# A minibinder against Rhodospirillales phosphoglycerate mutase

The starting design was a 64-residue, three-helix minibinder that lay with its first helix against phosphoglycerate mutase from Rhodospirillales. All structures and binding outcomes here were computed, and none was measured.

Target sequence: MILVRHGQSEFNVHFAKTRQDPGIADPSLTDEGRRQAAQAAEVVRAFDIRHVMASPFTRALQTAEIIAGALKLPVEIEPLVHEHAAFVCDIGTPASELGKRWPGWRFDHLPERWWPEAEEEHEMLSRCERFRDRMATAEFYDHTVIVSHWGFIRGLTGLRVTNGAVVRVAKQGEAELLHPLEAALS

Starting binder sequence: MSRLEWVRRTLLQLVIMVEMEGFSEELIKKIREKKEKVKKAKKEEEADEILEEAERLIEEEEAQ

Backbone model:
Amino acid sequence: MILVRHGQSEFNVHFAKTRQDPGIADPSLTDEGRRQAAQAAEVVRAFDIRHVMASPFTRALQTAEIIAGALKLPVEIEPLVHEHAAFVCDIGTPASELGKRWPGWRFDHLPERWWPEAEEEHEMLSRCERFRDRMATAEFYDHTVIVSHWGFIRGLTGLRVTNGAVVRVAKQGEAELLHPLEAALS
Amino acid sequence: MSRLEWVRRTLLQLVIMVEMEGFSEELIKKIREKKEKVKKAKKEEEADEILEEAERLIEEEEAQ
């Protein structure tokens, strides 16, 4: 499977400056975040992608829209890959409202409040293992892109990745940073 | 939420911040230890001291 961390969001811009929670619920991508998503789309094109999954957070949906648009694929909404709930940006948009904002996308399998208020690290790691187990039987394991978040990717792979990073995870669990390559060479 | 819960949440956020911002592994380890220590704190003053120590360590590394 191929993991993509969402592009830069308004949360990431403020947090990088102040190192404080800016109080932005479910933030959108910046223009830089959109460029990062386009770069990730070019990287994943090499893998004959058949499926695109995304976290229901707006920043992940916007990243997935760009990637799936470039690949001419629909986006499947996968709540298991949501961020480790720690900041106000980890407050989601209710499923009924997502259905209005993203016409033609399917959210009817989500509870109205699909995000937790808070999450202990062991709960996030357990959710990572539930997703790994689900993917172990997936027909297109090596041809699936999953747009997710820093905490989830770290929990699944042990890698600390930047916005727009692309990570390949083999069925045996070996993880490889594909983008940016400069971080992979260090 | 209670003051204790707020401090515990703030320390979780600090652990995530120092990992995301590429602070030293030594600092990351120290902040993680303080996050675990604050889970056991029963008094607000003890929790506040743990948080203040964590913030001081971060500031010291930034000053270098």

On the binder's first helix, R9 and L12 rested on target A86, while Q13 hydrogen-bonded to target D21 and the A86 backbone and lay against F87. Binder I16, M17 and M20 together covered target F15, R19, F87 and W150, and binder E19 touched W150 and paired with R154. From the following loop, binder F23 leaned on target R19. Binder E25, R32, K39 and E62 formed salt bridges with target R160, E121, E120 and R19, respectively.

Each step made one mutation in the parent, the best design up to that point.

## Step 1: Q to N at position 13

The variant with Q to N at position 13 showed reduced predicted binding. It could not be placed reliably on the target, so its contacts were unknown. Asparagine keeps the amide but is one carbon shorter, and may have fallen short of target D21 and the A86 backbone.

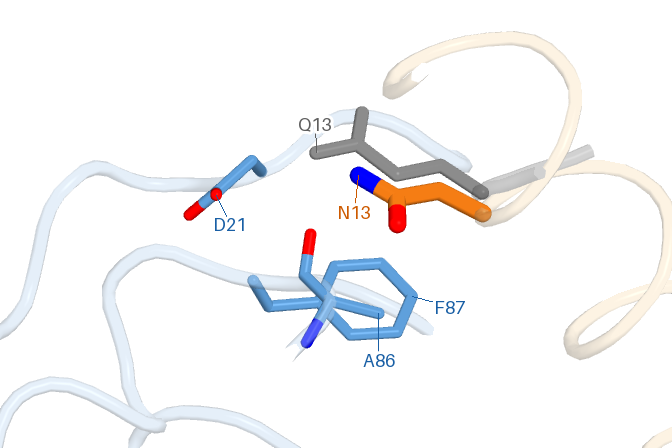
Q to N at position 13 beside target D21, A86 and F87, with the old side chain gray, the new one orange and target residues blue. Each close-up shows one of several predicted models, with close polar atoms joined by dashes; some don't hold up in repeat predictions, and the text doesn't count them.

## Step 2: E to A at position 21

Against the parent, E to A at position 21 likely tied on predicted binding. Glutamate, on the first helix, had only grazed target R19, and alanine did the same, so the acid apparently contributed little. Binder Q13 lost its hydrogen bond to target D21 at no evident cost.

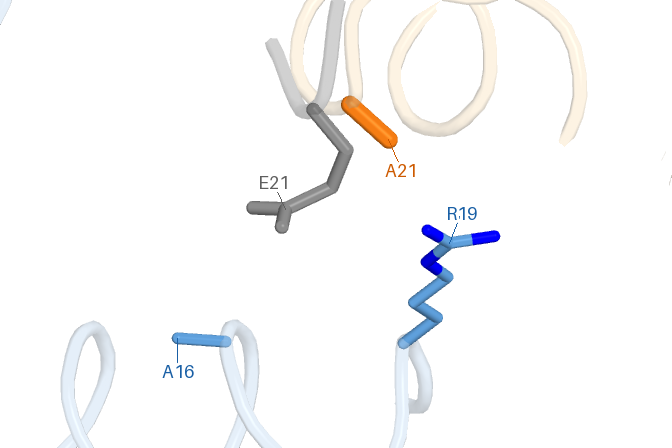
E to A at position 21, with target A16 and R19.

## Step 3: Q to F at position 13

Q to F at position 13 greatly weakened the modelled interaction, and no dependable pose emerged. A phenyl ring cannot replace glutamine's hydrogen bonds, and it may also have been too bulky for the space beside target A86 and F87.

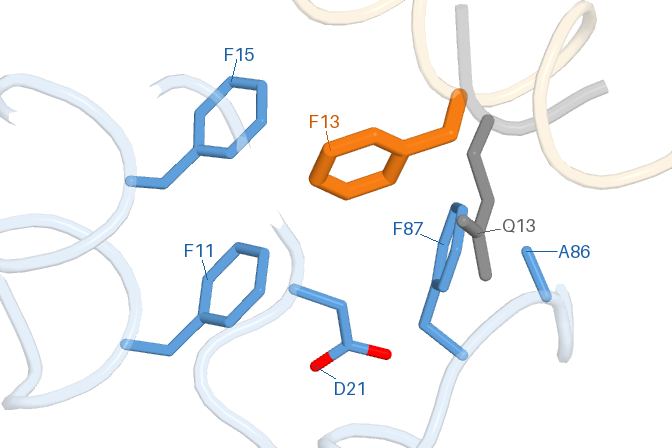
Q to F at position 13, with target F11, F15, D21, A86 and F87.

## Step 4: Q to M at position 13

With Q to M at position 13 in the sequence, expected affinity was lower. The binder's placement was again uncertain. Methionine resembles glutamine in length and flexibility but lacks the amide, which suggested that filling the space was not enough.

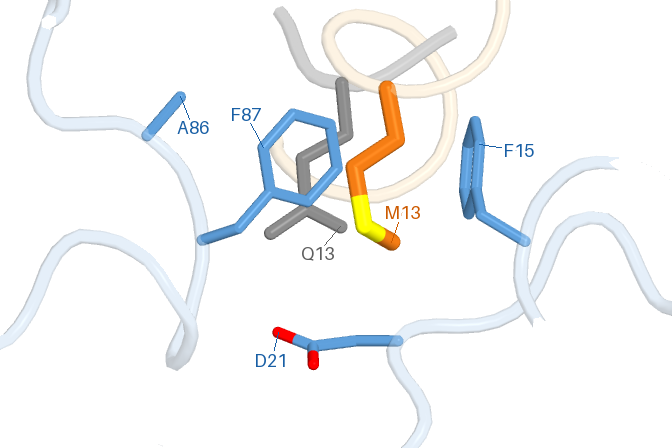
Q to M at position 13, with target F15, D21, A86 and F87.

## Step 5: E to F at position 21

The variant with E to F at position 21 showed improved predicted binding. Where glutamate had merely brushed target R19, phenylalanine settled against F15, A16 and R19. The ring probably helped by covering nonpolar surface that neither glutamate nor alanine engaged. Binder Q13 again lost its bond to target D21. This variant became the parent.

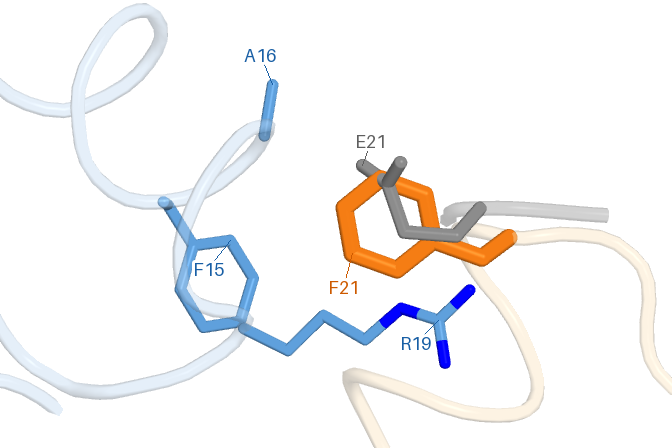
E to F at position 21, with target F15, A16 and R19.

## Step 6: Q to I at position 13

Against the new parent, Q to I at position 13 likely lost on predicted binding. Isoleucine kept the contact with target F87 but gave up the hydrogen bond to the A86 backbone. That pointed to the backbone bond as an important part of glutamine's role.

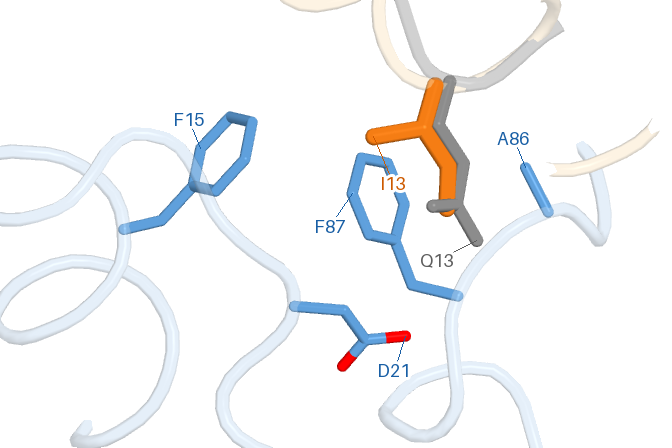
Q to I at position 13, with target F15, D21, A86 and F87.

## Step 7: F to V at position 23

F to V at position 23 weakened the computed interaction. Phenylalanine had reached from the loop to target R19, whereas the smaller valine held no lasting contact. Aromatic rings sit well against arginine, and losing that pairing plausibly explained the drop. Binder E19 also stopped packing against target R154.

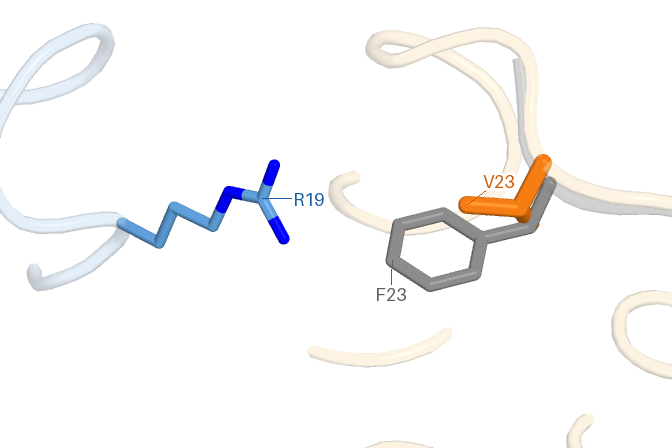
F to V at position 23, with target R19.

## Step 8: F to W at position 23

Once F to W at position 23 was in place, expected affinity was lower. Tryptophan still lay against target R19, so simply reaching the arginine did not suffice. Binder E19 again lost its packing with target R154. The larger ring may have fitted less well, though the contacts gave no clear cause.

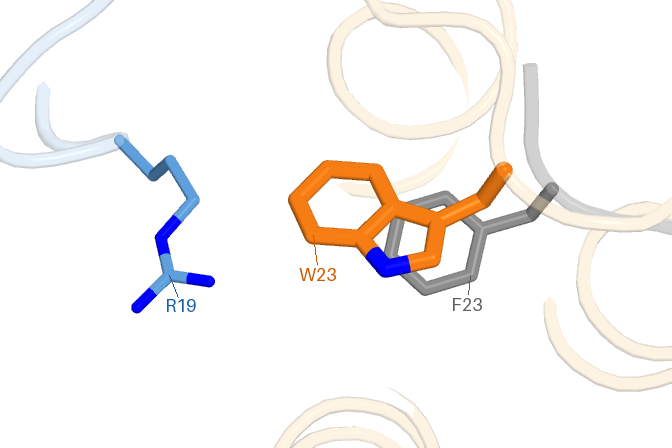
F to W at position 23, with target R19.

## Step 9: M to L at position 20

The variant with M to L at position 20 showed reduced predicted binding. Both side chains touched target F15 and W150 from the first helix, so the contacts did not explain the loss. Unbranched, flexible methionine may have followed the two aromatic surfaces more closely.

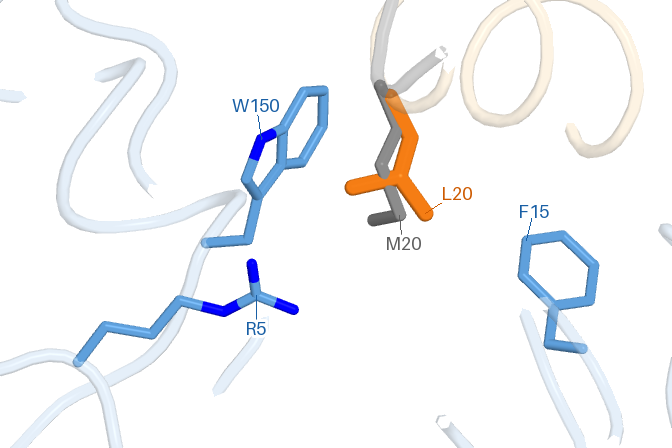
M to L at position 20, with target R5, F15 and W150.

## Step 10: Q to W at position 13

Against the parent, Q to W at position 13 likely lost on predicted binding, and by a wide margin. No trustworthy pose was found. As with phenylalanine, a large ring had replaced the amide that bonded to the target's A86 backbone, and crowding probably compounded that loss.

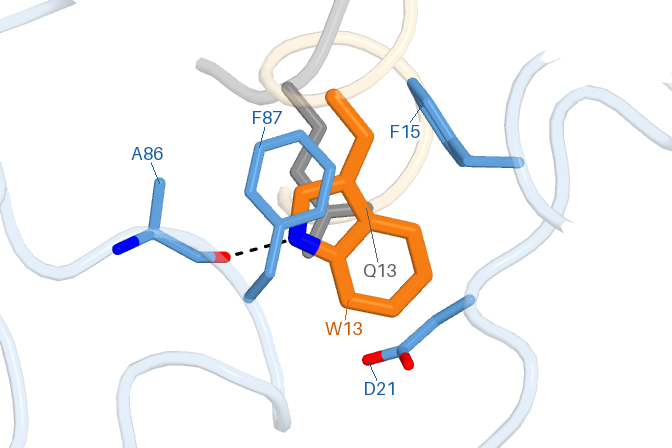
Q to W at position 13, with target F15, D21, A86 and F87.

## Step 11: F to I at position 21

F to I at position 21 weakened the modelled interaction. Isoleucine retained target R19 but lost F15 and A16. Being hydrophobic was apparently not sufficient, and the site seemed to reward the ring's reach and broad face.

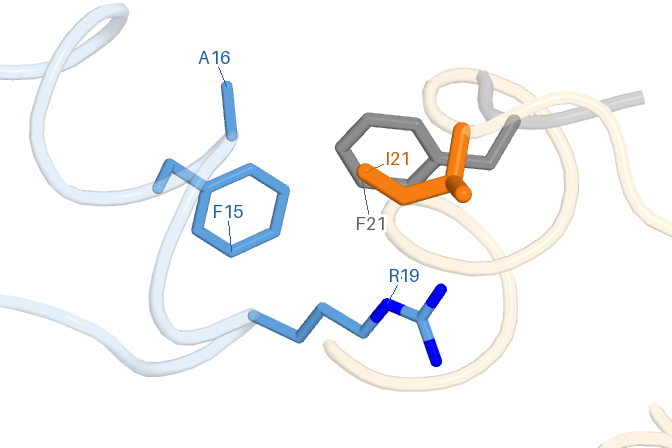
F to I at position 21, with target F15, A16 and R19.

## Step 12: E to V at position 25

With E to V at position 25, expected affinity was about the same. Glutamate on the second helix had formed a salt bridge with target R160, while valine made no persistent contact. The bridge may have been worth little, as is common for ion pairs exposed to water. Binder E19's packing with target R154 also lapsed, and the parent was kept.

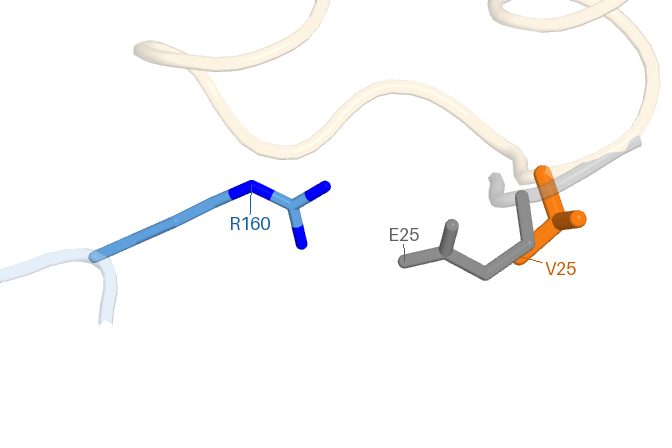
E to V at position 25, with target R160.

## Step 13: K to Y at position 35

The variant with K to Y at position 35 showed essentially unchanged predicted binding. Lysine on the second helix had only skimmed target E120, and tyrosine hydrogen-bonded to it, while binder E19 lost its packing with target R154. The new bond brought no net gain, perhaps because water solvates glutamate just as well. Lysine stayed.

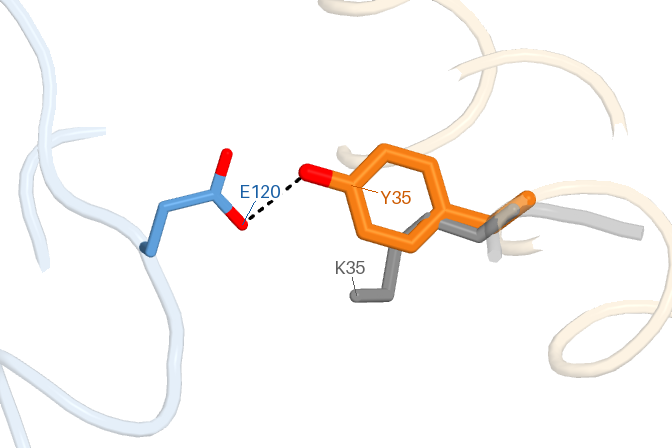
K to Y at position 35, with target E120.

## Step 14: E to D at position 19

Against the parent, E to D at position 19 likely won on predicted binding, and by a wide margin. Aspartate gave up packing with target R154 but kept that salt bridge and the W150 contact. It added both a salt bridge and a backbone hydrogen bond with target R160.

Elsewhere, binder I16 gained contact with target H84, and binder K35 came to rest against target E121 in a salt bridge. Binder R32 no longer sat near the like-charged target R154. The shorter acid seemed to engage both arginines and let the binder seat more snugly. This variant became the parent.

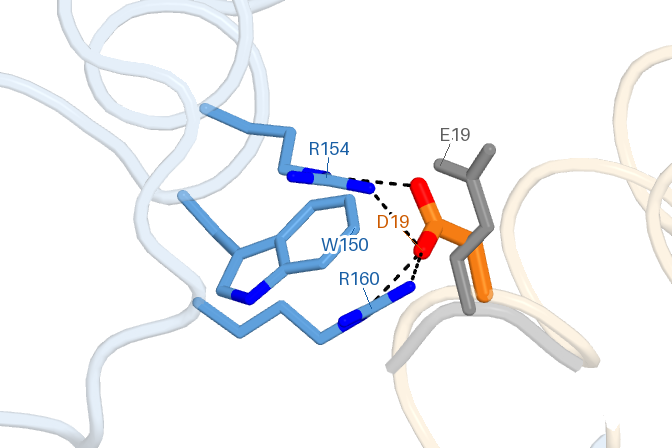
E to D at position 19, with target W150, R154 and R160.

## Step 15: V to A at position 15

V to A at position 15 weakened the computed interaction. Valine on the first helix had lightly touched target E121, and alanine held no stable contact. Binder K35 also lost its packing against E121, so valine may have supported that part of the interface.

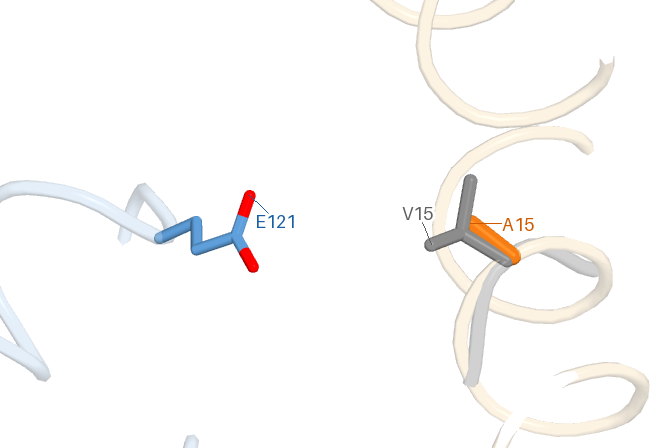
V to A at position 15, with target E121.

## Step 16: I to H at position 28

Once I to H at position 28 was in the sequence, expected affinity was lower. Isoleucine's faint contact with target R160 disappeared. Binder K35 lost both its packing and its salt bridge with target E121, although binder E36 also moved away from that like charge. Polar histidine may have shifted the second helix.

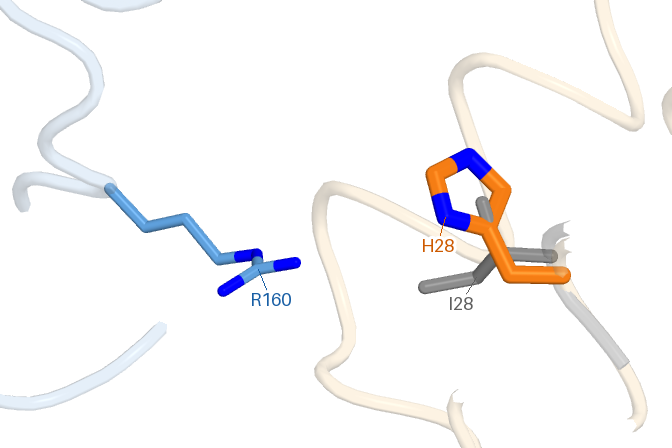
I to H at position 28, with target R160.

## The final design

The best design carried E to F at position 21 and E to D at position 19. It was predicted to bind far better than the start, with a confidently modelled interface.

Final binder sequence: MSRLEWVRRTLLQLVIMVDMFGFSEELIKKIREKKEKVKKAKKEEEADEILEEAERLIEEEEAQ

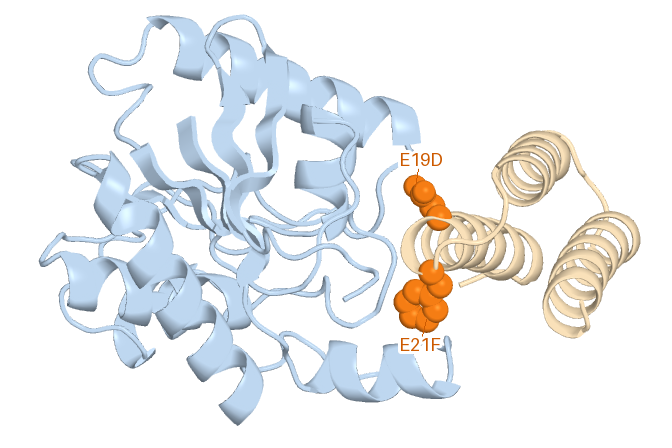
The final complex, with the target pale blue, the binder pale orange and side chains that differ from the start as orange spheres.

## What this target wants from a binder

The predictions favored an interface carried by the first helix. They called for glutamine at binder position 13 to bond with the target's A86 backbone, and a short acid at 19 to engage target R154 and R160. Phenylalanine was preferred at 21, across target F15, A16 and R19, and at 23, against R19. Methionine suited position 20, against target F15 and W150. Binder L12, I16 and M17 completed this nonpolar face but were never varied.

The predictions disfavored every replacement tried at 13, especially aromatic rings, along with leucine at 20, isoleucine at 21, and valine or tryptophan at 23. They also favored keeping binder V15 and I28 despite their light target contacts. Positions 25 and 35 each tolerated one substitution, though only before aspartate entered at 19 and binder K35 paired with target E121.